The target is a VOC domain-containing protein, or possibly one domain of it.

Target sequence: MGLTFDEICIDAHDANALGAWWSEVLGWQQHVDKDGDVVLEAPPGAGPNWLFLAVPDEKVVKNRIHLDFRPDDQQAEVDRVIGLGARHVDIGQGKQSWVVLADPEGNEFCILAPHT

Starting nanobody, numbered sequentially along the chain: QVQLVQSGGGLVQAGGSLRLSCAASVRSDIIKEMGWYRQAPGKQRELVADISNDDDPYYADSGKGRFTISRDNAKNTVYLQMNRLKPEDTAVYYCHAWVREDTTFFAWGQGTQVTVSS

In silico complex, binder last:
Amino acid sequence: MGLTFDEICIDAHDANALGAWWSEVLGWQQHVDKDGDVVLEAPPGAGPNWLFLAVPDEKVVKNRIHLDFRPDDQQAEVDRVIGLGARHVDIGQGKQSWVVLADPEGNEFCILAPHT
Amino acid sequence: QVQLVQSGGGLVQAGGSLRLSCAASVRSDIIKEMGWYRQAPGKQRELVADISNDDDPYYADSGKGRFTISRDNAKNTVYLQMNRLKPEDTAVYYCHAWVREDTTFFAWGQGTQVTVSS
């Protein structure tokens, strides 16, 4: 008995485009399942798979759940994902060691400082 | 950790047949679904067919009525029989497995070229 953390589900206005974007950011393989949902396949040890589900809804407020990523080189990864279409976001965090970004649909995420 | 080894494929004239095989390195009882995707140049990988651990096959419209998926659990192997092949079936075919042991993960085969000449 118990719960196993199985998937992260992301509702998206354009699940194909957003899923492809995150596939390139993470370097993960993807496939489209029988329901037409986009699955990002986590490598072993990289956490759960991600599922992108098409919804008609727009994002209007800050997400209350967001994802954090630990980079090998914070500035290099920030520069790379900005070049892919992420943008900087000010959600009131102030001066911090982590960088807050938004994906192309406005979902907030953080690129943390590297492990010490 | 999971290896999928593909065989079959090659060049065939339109109207011909090919049989693809995919052998998994893990027991069939932890494979929830196994099947085939294909990718033509400049196109996204698309599902062709898969089969569940309950032997429930699924076929995409592109191959429905022409393709048959089956499995041999004793060999941990899945087969795709492709009949009445068309030039538009030309693609690299990839075996794909949905594995669930403790968590869900996926594996891909190496790819096999299928070329259908007109």
């Amino acid at each position: 008995m118990g719960l196993t953390f199985d998937e992260i589900c992301i509702d998206a206005h354009d699940a194909n485009a957003l899923g492809a974007w995150w596939s390139e950011v993470l370097g993960w393989q993807q496939h489209v399942d029988k329901d037409g949902d986009v699955v990002l396949e986590a490598p072993p040890g990289a956490g759960p798979n991600w599922l992108f589900l098409a919804v008609p809804d727009e994002k209007v407020v800050k997400n209350r759940i967001h994802l954090d990523f630990r980079p090998d080189d914070q500035q290099a990864e920030v520069d790379r994902v900005i070049g892919l279409g992420a943008r900087h976001v000010d959600i009131g965090q102030g001066k911090q060691s982590w960088v807050v970004l938004a994906d192309p649909e406005g979902n907030e995420f953080c690129i943390l400082a590297p492990h010490t | 950790q999971v290896q999928l080894v593909q065989s079959g494929g090659g060049l065939v004239q339109a109207g011909g047949s090919l049989r693809l095989s995919c052998a998994a390195s893990v027991r069939s009882d932890i494979i929830k679904e196994m099947g085939w995707y294909r990718q033509a140049p400049g196109k996204q990988r698309e599902l062709v067919a898969d089969i569940s651990n309950d032997d429930d096959p699924y076929y995409a419209d592109s191959g429905k009525g022409r393709f048959t998926i089956s499995r041999d659990n004793a060999k941990n192997t899945v087969y795709l029989q492709m009949n009445r092949l068309k030039p538009e079936d030309t693609a690299v075919y990839y075996c794909h497995a949905w594995v669930r042991e403790d968590t869900t993960f996926f594996a891909w085969g190496q790819g096999t070229q299928v070329t259908v000449s007109s």

All structures and effects described here are computed, not measured, and come from comparing predicted interfaces.

The first design changes His96 to Phe and Thr103 to Phe, both in the nanobody's CDR3. Against the target, this variant is predicted to perform worse than the parent sequence, here the starting nanobody. His96 normally rests against the target's His31 and hydrogen-bonds to its Glu41, while Thr103 has no lasting contact. Phenylalanine keeps a ring at 96 but cannot make that bond. This may matter, although the variant has no reliable binding pose to inspect.

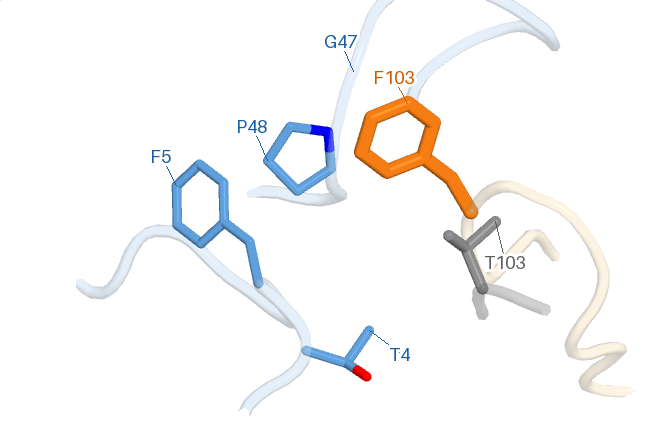
Thr103 to Phe near target Thr4, Phe5, Gly47 and Pro48, with the old side chain gray, the new one orange and target residues blue. Dashes in these pictures mark polar contacts in a single prediction; the text goes by what most predictions agree on, which may be fewer bonds.

The next design combines Tyr58 to Lys in CDR2 with His96 to Val and Phe106 to Met in CDR3. With these in place, the target is predicted to be engaged less well than by the parent sequence. Tyr58 lies against the target's Lys34, and Phe106 covers its His31, Val39 and Glu41. Three contacting rings disappear together, and a positive charge arrives near Lys34. The complex becomes too uncertain to apportion blame.

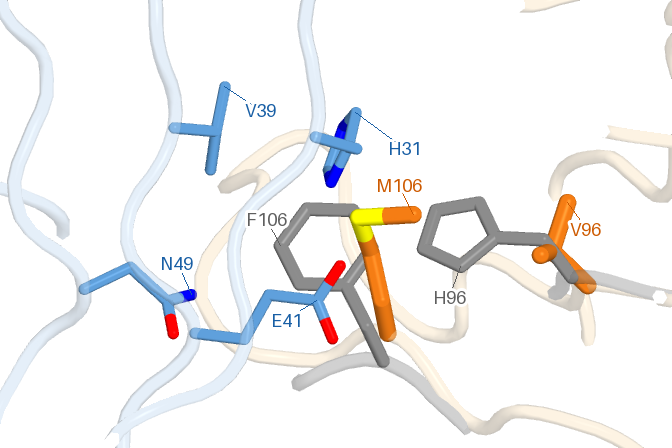
Phe106 to Met and His96 to Val, overlaid on the earlier pose, with target His31, Val39, Glu41 and Asn49.

Given Tyr58 to Thr, along with Thr104 to Ser and Phe106 to Asp in CDR3, the model would expect diminished binding. No dependable pose emerges. Thr104 bonds to the target's Asn49 through its backbone, which serine could also do. I would sooner suspect the lost rings, especially as Asp106 would bring a carboxylate toward the target's Glu41.

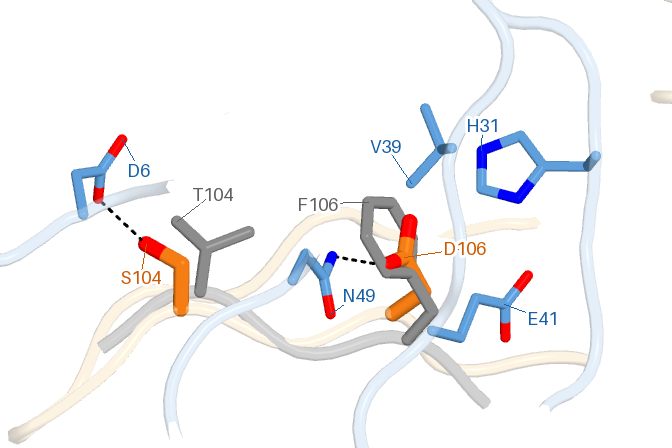
Phe106 to Asp and Thr104 to Ser, with target Asp6, His31, Val39, Glu41 and Asn49.

Another design changes His96 to Glu, Arg100 to Lys and Phe106 to His, all in CDR3. Its predicted performance falls below that of the parent sequence. Arg100 only grazes the target's Asp6, and lysine keeps its charge. Glu96, however, replaces a hydrogen-bond partner of the target's Glu41 with a like charge, and His106 is smaller and more polar than phenylalanine. Either could explain why the nanobody finds no clear placement.

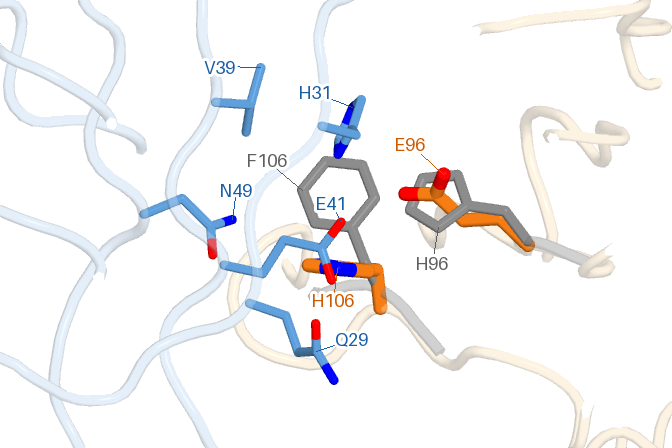
Phe106 to His and His96 to Glu, overlaid on the earlier pose, with target Gln29, His31, Val39 and Glu41.

With Glu33 to Arg in CDR1 and His96 to Leu, modelled engagement is poorer than for the parent sequence. Glu33 forms a salt bridge with the target's Lys34, and arginine would turn that attraction into repulsion. Leucine, meanwhile, cannot bond to the target's Glu41. The pose is unresolved, and both losses are plausible causes.

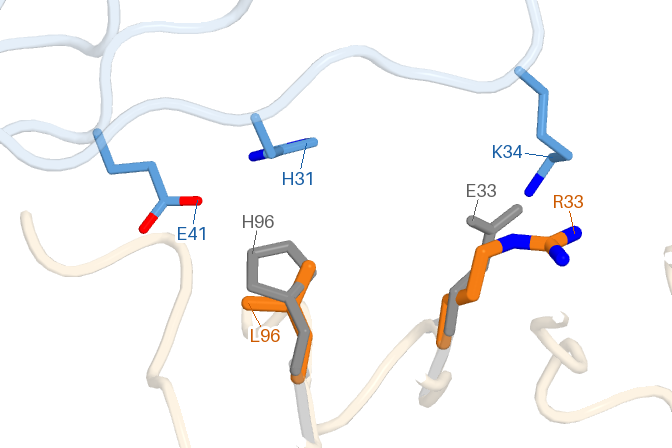
His96 to Leu and Glu33 to Arg, overlaid on the earlier pose, with target His31, Lys34 and Glu41.

Given Asp50 to Gln in CDR2, plus Phe105 to Asp and Phe106 to Glu in CDR3, the model expects weaker binding. Asp50 also pairs with the target's Lys34, and glutamine removes its charge. Phe105 has no regular partner, but Glu106 puts an acid where a ring lay against the target's Val39 and Glu41. That looks unfavorable, though no trustworthy pose is available to confirm it.

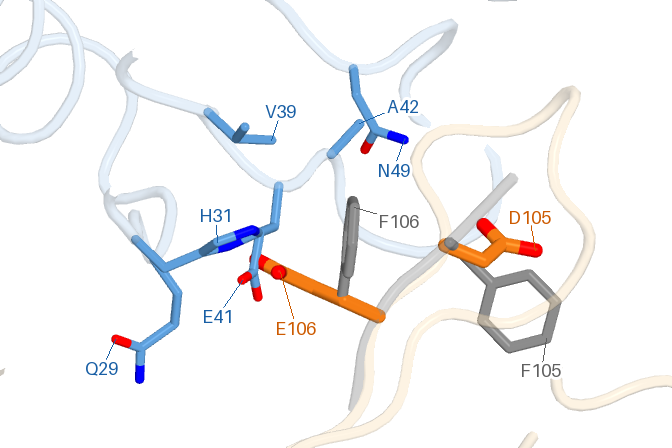
Phe106 to Glu and Phe105 to Asp, overlaid on the earlier pose, with target His31, Val39, Glu41 and Asn49.

A variant carrying Trp98 to Phe, Thr104 to Ser and Phe106 to Leu, all in CDR3, is predicted to do worse against the target than the parent sequence. Trp98 makes no consistent contact, and each substitution is chemically conservative, yet the model cannot place the nanobody with confidence. Perhaps the target's His31 and Val39 need the broad, flat face of Phe106, which branched leucine lacks.

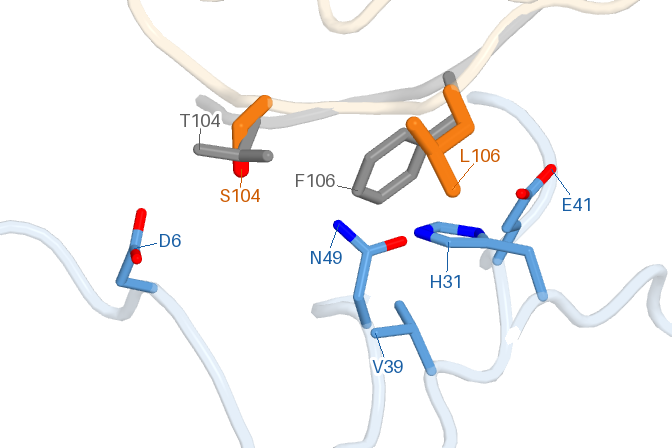
Phe106 to Leu and Thr104 to Ser, overlaid on the earlier pose, with target Asp6, His31, Val39, Glu41 and Asn49.

With Asp102 to Gly, Thr103 to Gln and Phe106 to Ile in CDR3, the target is again expected to be engaged less well, and the pose is uncertain. Of these residues, only Phe106 holds a steady contact in the parent sequence. That points toward isoleucine being a poor substitute for the ring, although a change in loop shape could contribute.

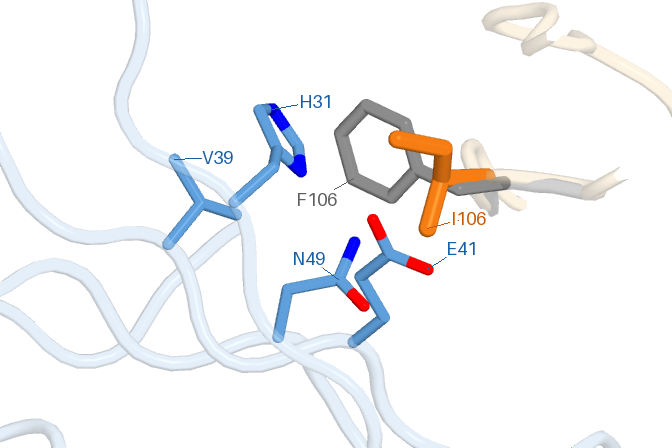
Phe106 to Ile, overlaid on the earlier pose, with target His31, Val39, Glu41 and Asn49.

Given Tyr58 to Arg and His96 to Asn, the model would expect reduced binding. Arginine brings positive charge toward the target's Lys34. Asparagine can donate a hydrogen bond, but it is shorter than histidine and has no ring to set against the target's His31. With no settled pose, the two effects cannot be separated.

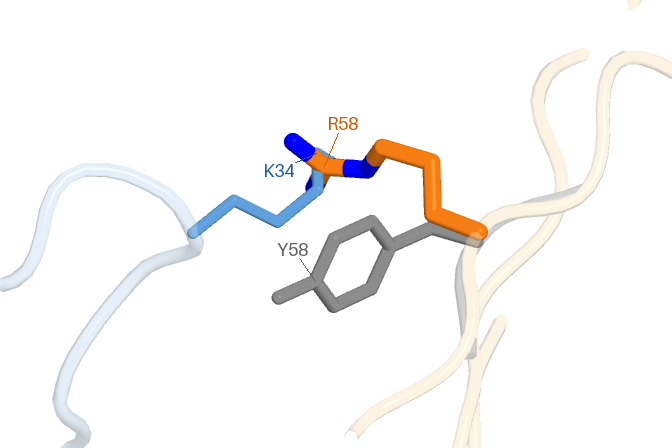
Tyr58 to Arg, overlaid on the earlier pose, with target Lys34.

The next variant carries Arg100 to Tyr, Thr103 to Leu and Thr104 to His. It is predicted to perform on par with the parent sequence. His104 keeps the backbone bond to the target's Asn49 and adds a hydrogen bond to its Asp6. Leu103 brushes the target's Phe5, while Tyr100 loses arginine's faint contact with Asp6. This part of CDR3 seems tolerant, but there is no net gain, and the starting sequence remains the parent.

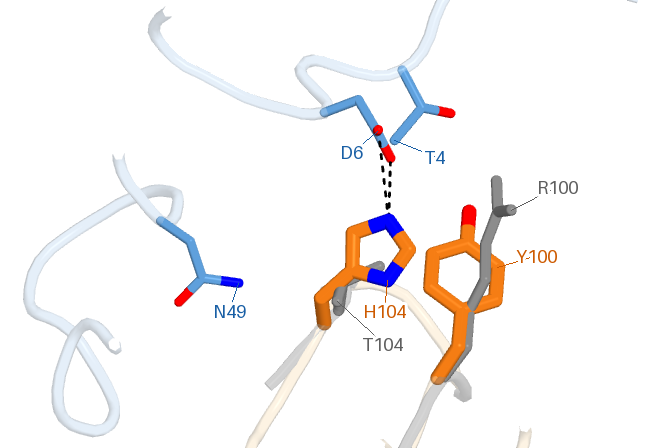
Thr104 to His and Arg100 to Tyr, with target Thr4, Asp6 and Asn49.

With Asp50 to Ser, Trp98 to Arg and Arg100 to Tyr in place, the target is predicted to be engaged far better than by the parent sequence. The local contacts hardly explain it. Ser50 gives up the salt bridge to the target's Lys34, Arg98 puts a like charge near that lysine, and Tyr100 only skims the target's Asp6. The visible gain is at unchanged Thr104, whose backbone now bonds to Asp6 as well, so CDR3 may be better seated. No single mutation can be credited, and all three go forward in the new parent sequence.

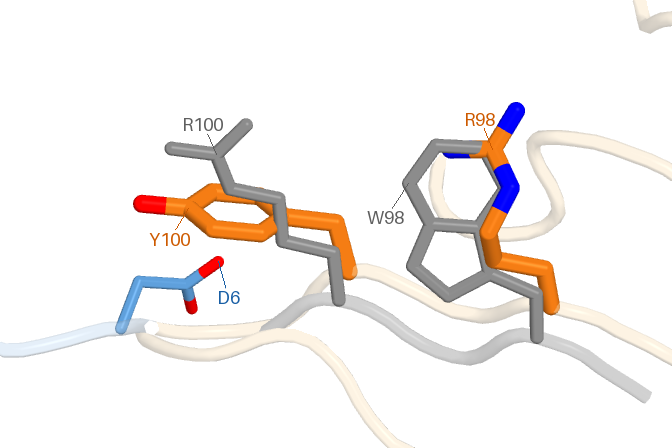
Arg100 to Tyr and Trp98 to Arg, with target Asp6.

Given Glu33 to Leu and Phe105 to Tyr on this background, the model would expect greatly diminished binding. Position 105 has no firm contact to lose, whereas leucine abolishes the salt bridge from Glu33 to the target's Lys34. With Asp50 already gone, that lysine would be left without an acidic partner, a likely reason that no convincing pose appears.

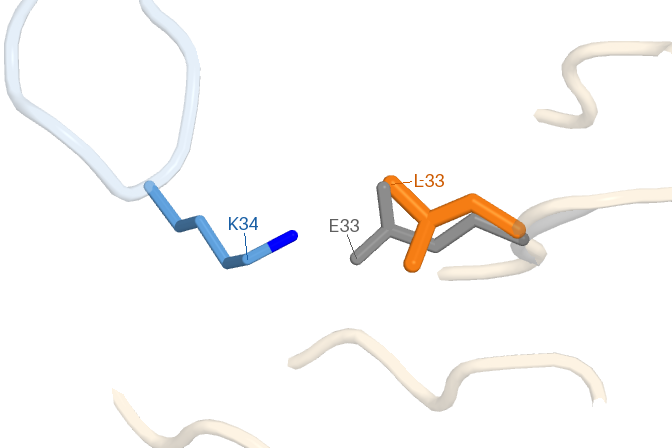
Glu33 to Leu, overlaid on the earlier pose, with target Lys34.

A variant with Asp56 to Asn in CDR2, Thr103 to Ser and Phe106 to Leu is predicted to perform far worse than the parent sequence. Asp56 has no stable contact, and Thr103 only lightly meets the target's Thr4 and Asp6. The substantial contact at stake is Phe106 on the target's His31, Val39 and Glu41, making it the main suspect for the ill-defined complex.

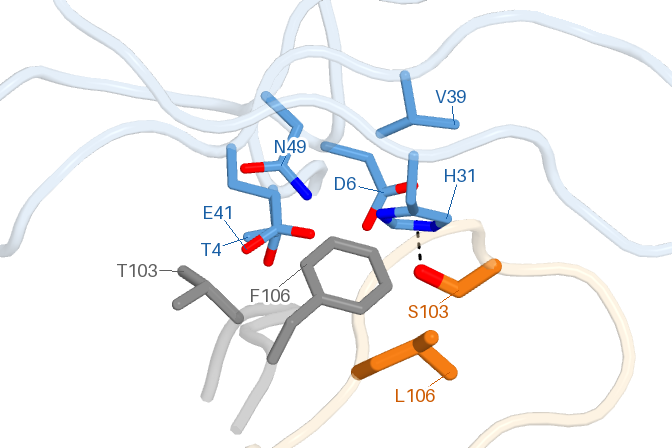
Phe106 to Leu and Thr103 to Ser, with target Thr4, Asp6, His31, Val39 and Glu41.

With Asp102 to Gly and Phe106 to Leu, modelled engagement drops far below that of the parent sequence, and the pose is again unreliable. Asp102 merely grazes the target's Thr4. Glycine could loosen the loop, but the recurring feature is the missing ring at 106.

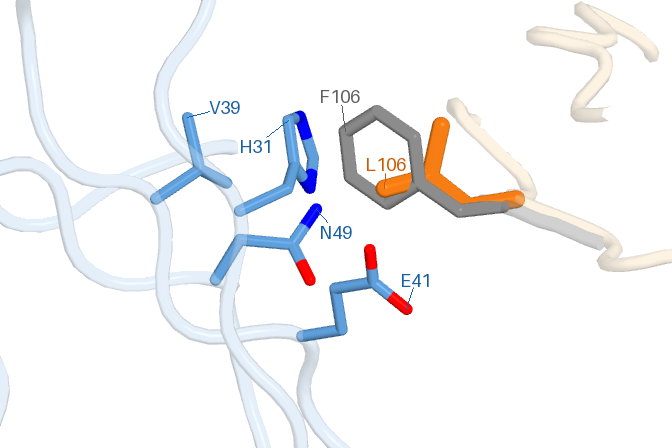
Phe106 to Leu, overlaid on the earlier pose, with target His31, Val39, Glu41 and Asn49.

Given Tyr58 to Leu and Tyr100 to Met, the model expects much weaker binding and offers no firm placement. Tyr100 has only marginal contact with the target's Asp6, while Tyr58 lies against its Lys34. An aromatic face can support a lysine's hydrocarbon stem and attract its charge, which leucine cannot match, though a role for Tyr100 in shaping CDR3 remains possible.

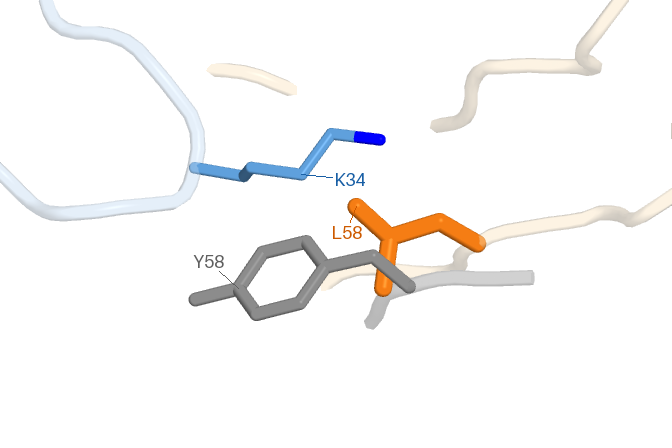
Tyr58 to Leu, with target Lys34.

The variant pairing Thr104 to Ser with Phe106 to Leu is predicted to fare far worse against the target than the parent sequence. Thr104 now bonds through its backbone to the target's Asp6 and Asn49, and through its hydroxyl to Asp6. Serine could in principle do the same, so the lack of a credible pose more probably reflects Leu106.

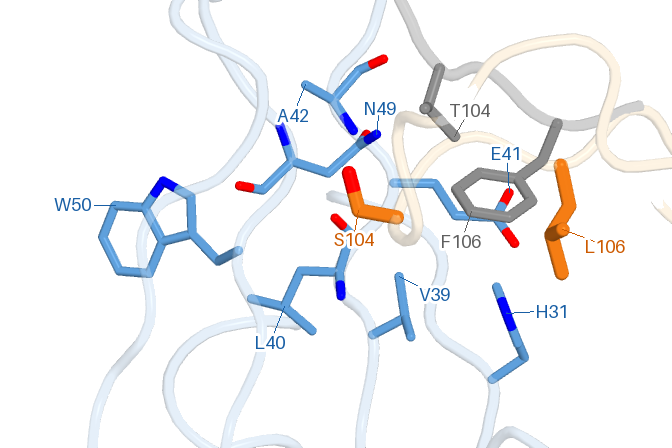
Thr104 to Ser and Phe106 to Leu, overlaid on the earlier pose, with target His31, Val39, Glu41 and Asn49.

With Asp102 to Gly and Phe105 to Tyr together, the target is predicted to be engaged better than by the parent sequence, and both mutations are kept. Gly102 still grazes the target's Thr4, Tyr105 makes light contact with its Asn49, and Phe106 extends its packing to Asn49. Glycine's flexibility may help the loop settle, but neither mutation is isolated. Each appeared earlier in poorer designs, which strengthens the case against the accompanying changes at Glu33 and Phe106.

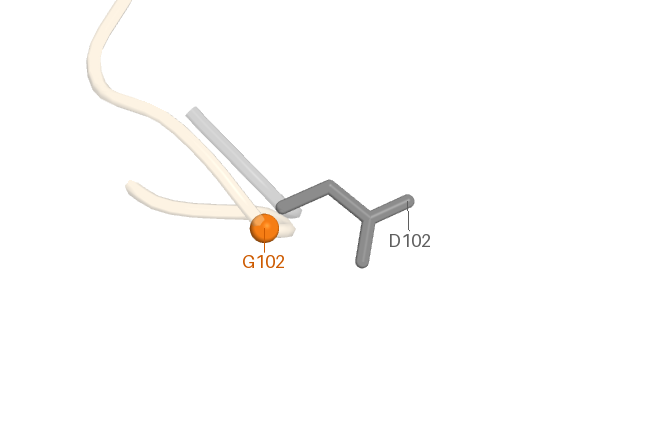
Asp102 to Gly, with no target residue near enough to be drawn.

Given Thr104 to Ser and Phe106 to Leu on this new parent sequence, the model would expect sharply diminished binding. No well-defined pose is found. Phe106 here spans the target's His31, Val39, Glu41 and Asn49, and the remodelled loop apparently cannot make up for replacing it, although serine's share remains unknown.

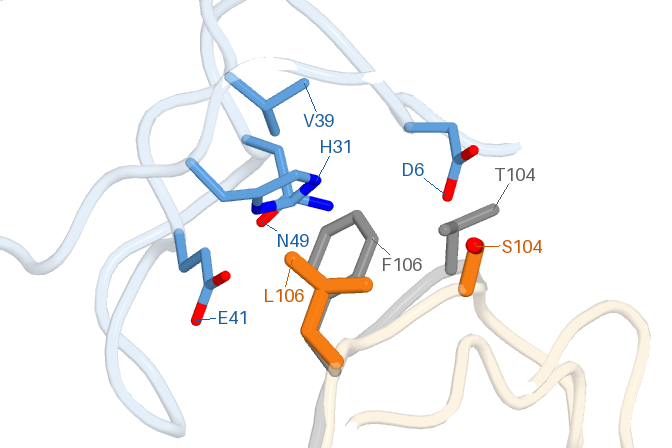
Phe106 to Leu and Thr104 to Ser, overlaid on the earlier pose, with target Asp6, His31, Val39, Glu41 and Asn49.

The best design overall therefore carries Asp50 to Ser, Trp98 to Arg, Arg100 to Tyr, Asp102 to Gly and Phe105 to Tyr. It is predicted to bind far better than the starting nanobody, with moderate confidence in the interface.

Final sequence: QVQLVQSGGGLVQAGGSLRLSCAASVRSDIIKEMGWYRQAPGKQRELVASISNDDDPYYADSGKGRFTISRDNAKNTVYLQMNRLKPEDTAVYYCHARVYEGTTYFAWGQGTQVTVSS

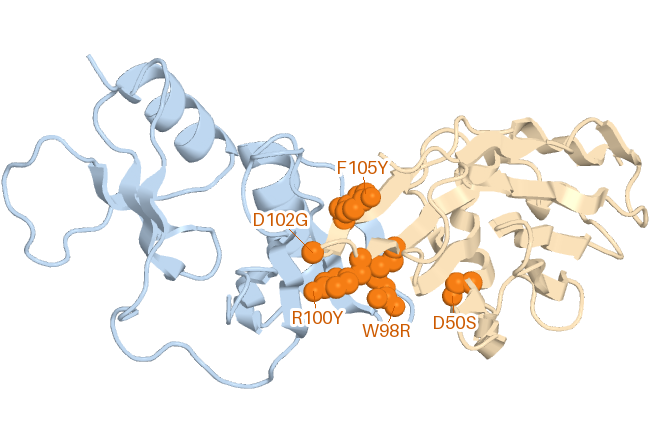
The final complex, with the target pale blue, the nanobody pale orange and side chains that differ from the start as orange spheres.

For this target, the predictions favor rings gathered around its strand residue His31. The nanobody's Phe106 supplies a flat hydrophobic face, and His96 a ring that also bonds to the target's Glu41. Framework Tyr37 and Trp108, never varied, join this cluster, with Tyr37 bonding to the backbone of the target's Val32 and Trp108 to its Gln29 and Glu41. The target's Lys34 appears to want an acid at binder position 33 and packing from Tyr58 and Leu47, while the acid at 50 can be spared. Its Asp6 and Asn49 suit the CDR3 backbone at 104, with the hydroxyls of Thr103 and Thr104 also bonding to Asp6.

The predictions argue against replacing Glu33, Tyr58, His96 or Phe106, even with an aliphatic side chain at 106. Every design that altered one fared worse, though always alongside other mutations. They favor keeping those anchors and varying the lightly contacting CDR3 positions around them, such as 98, 100, 102 and 105.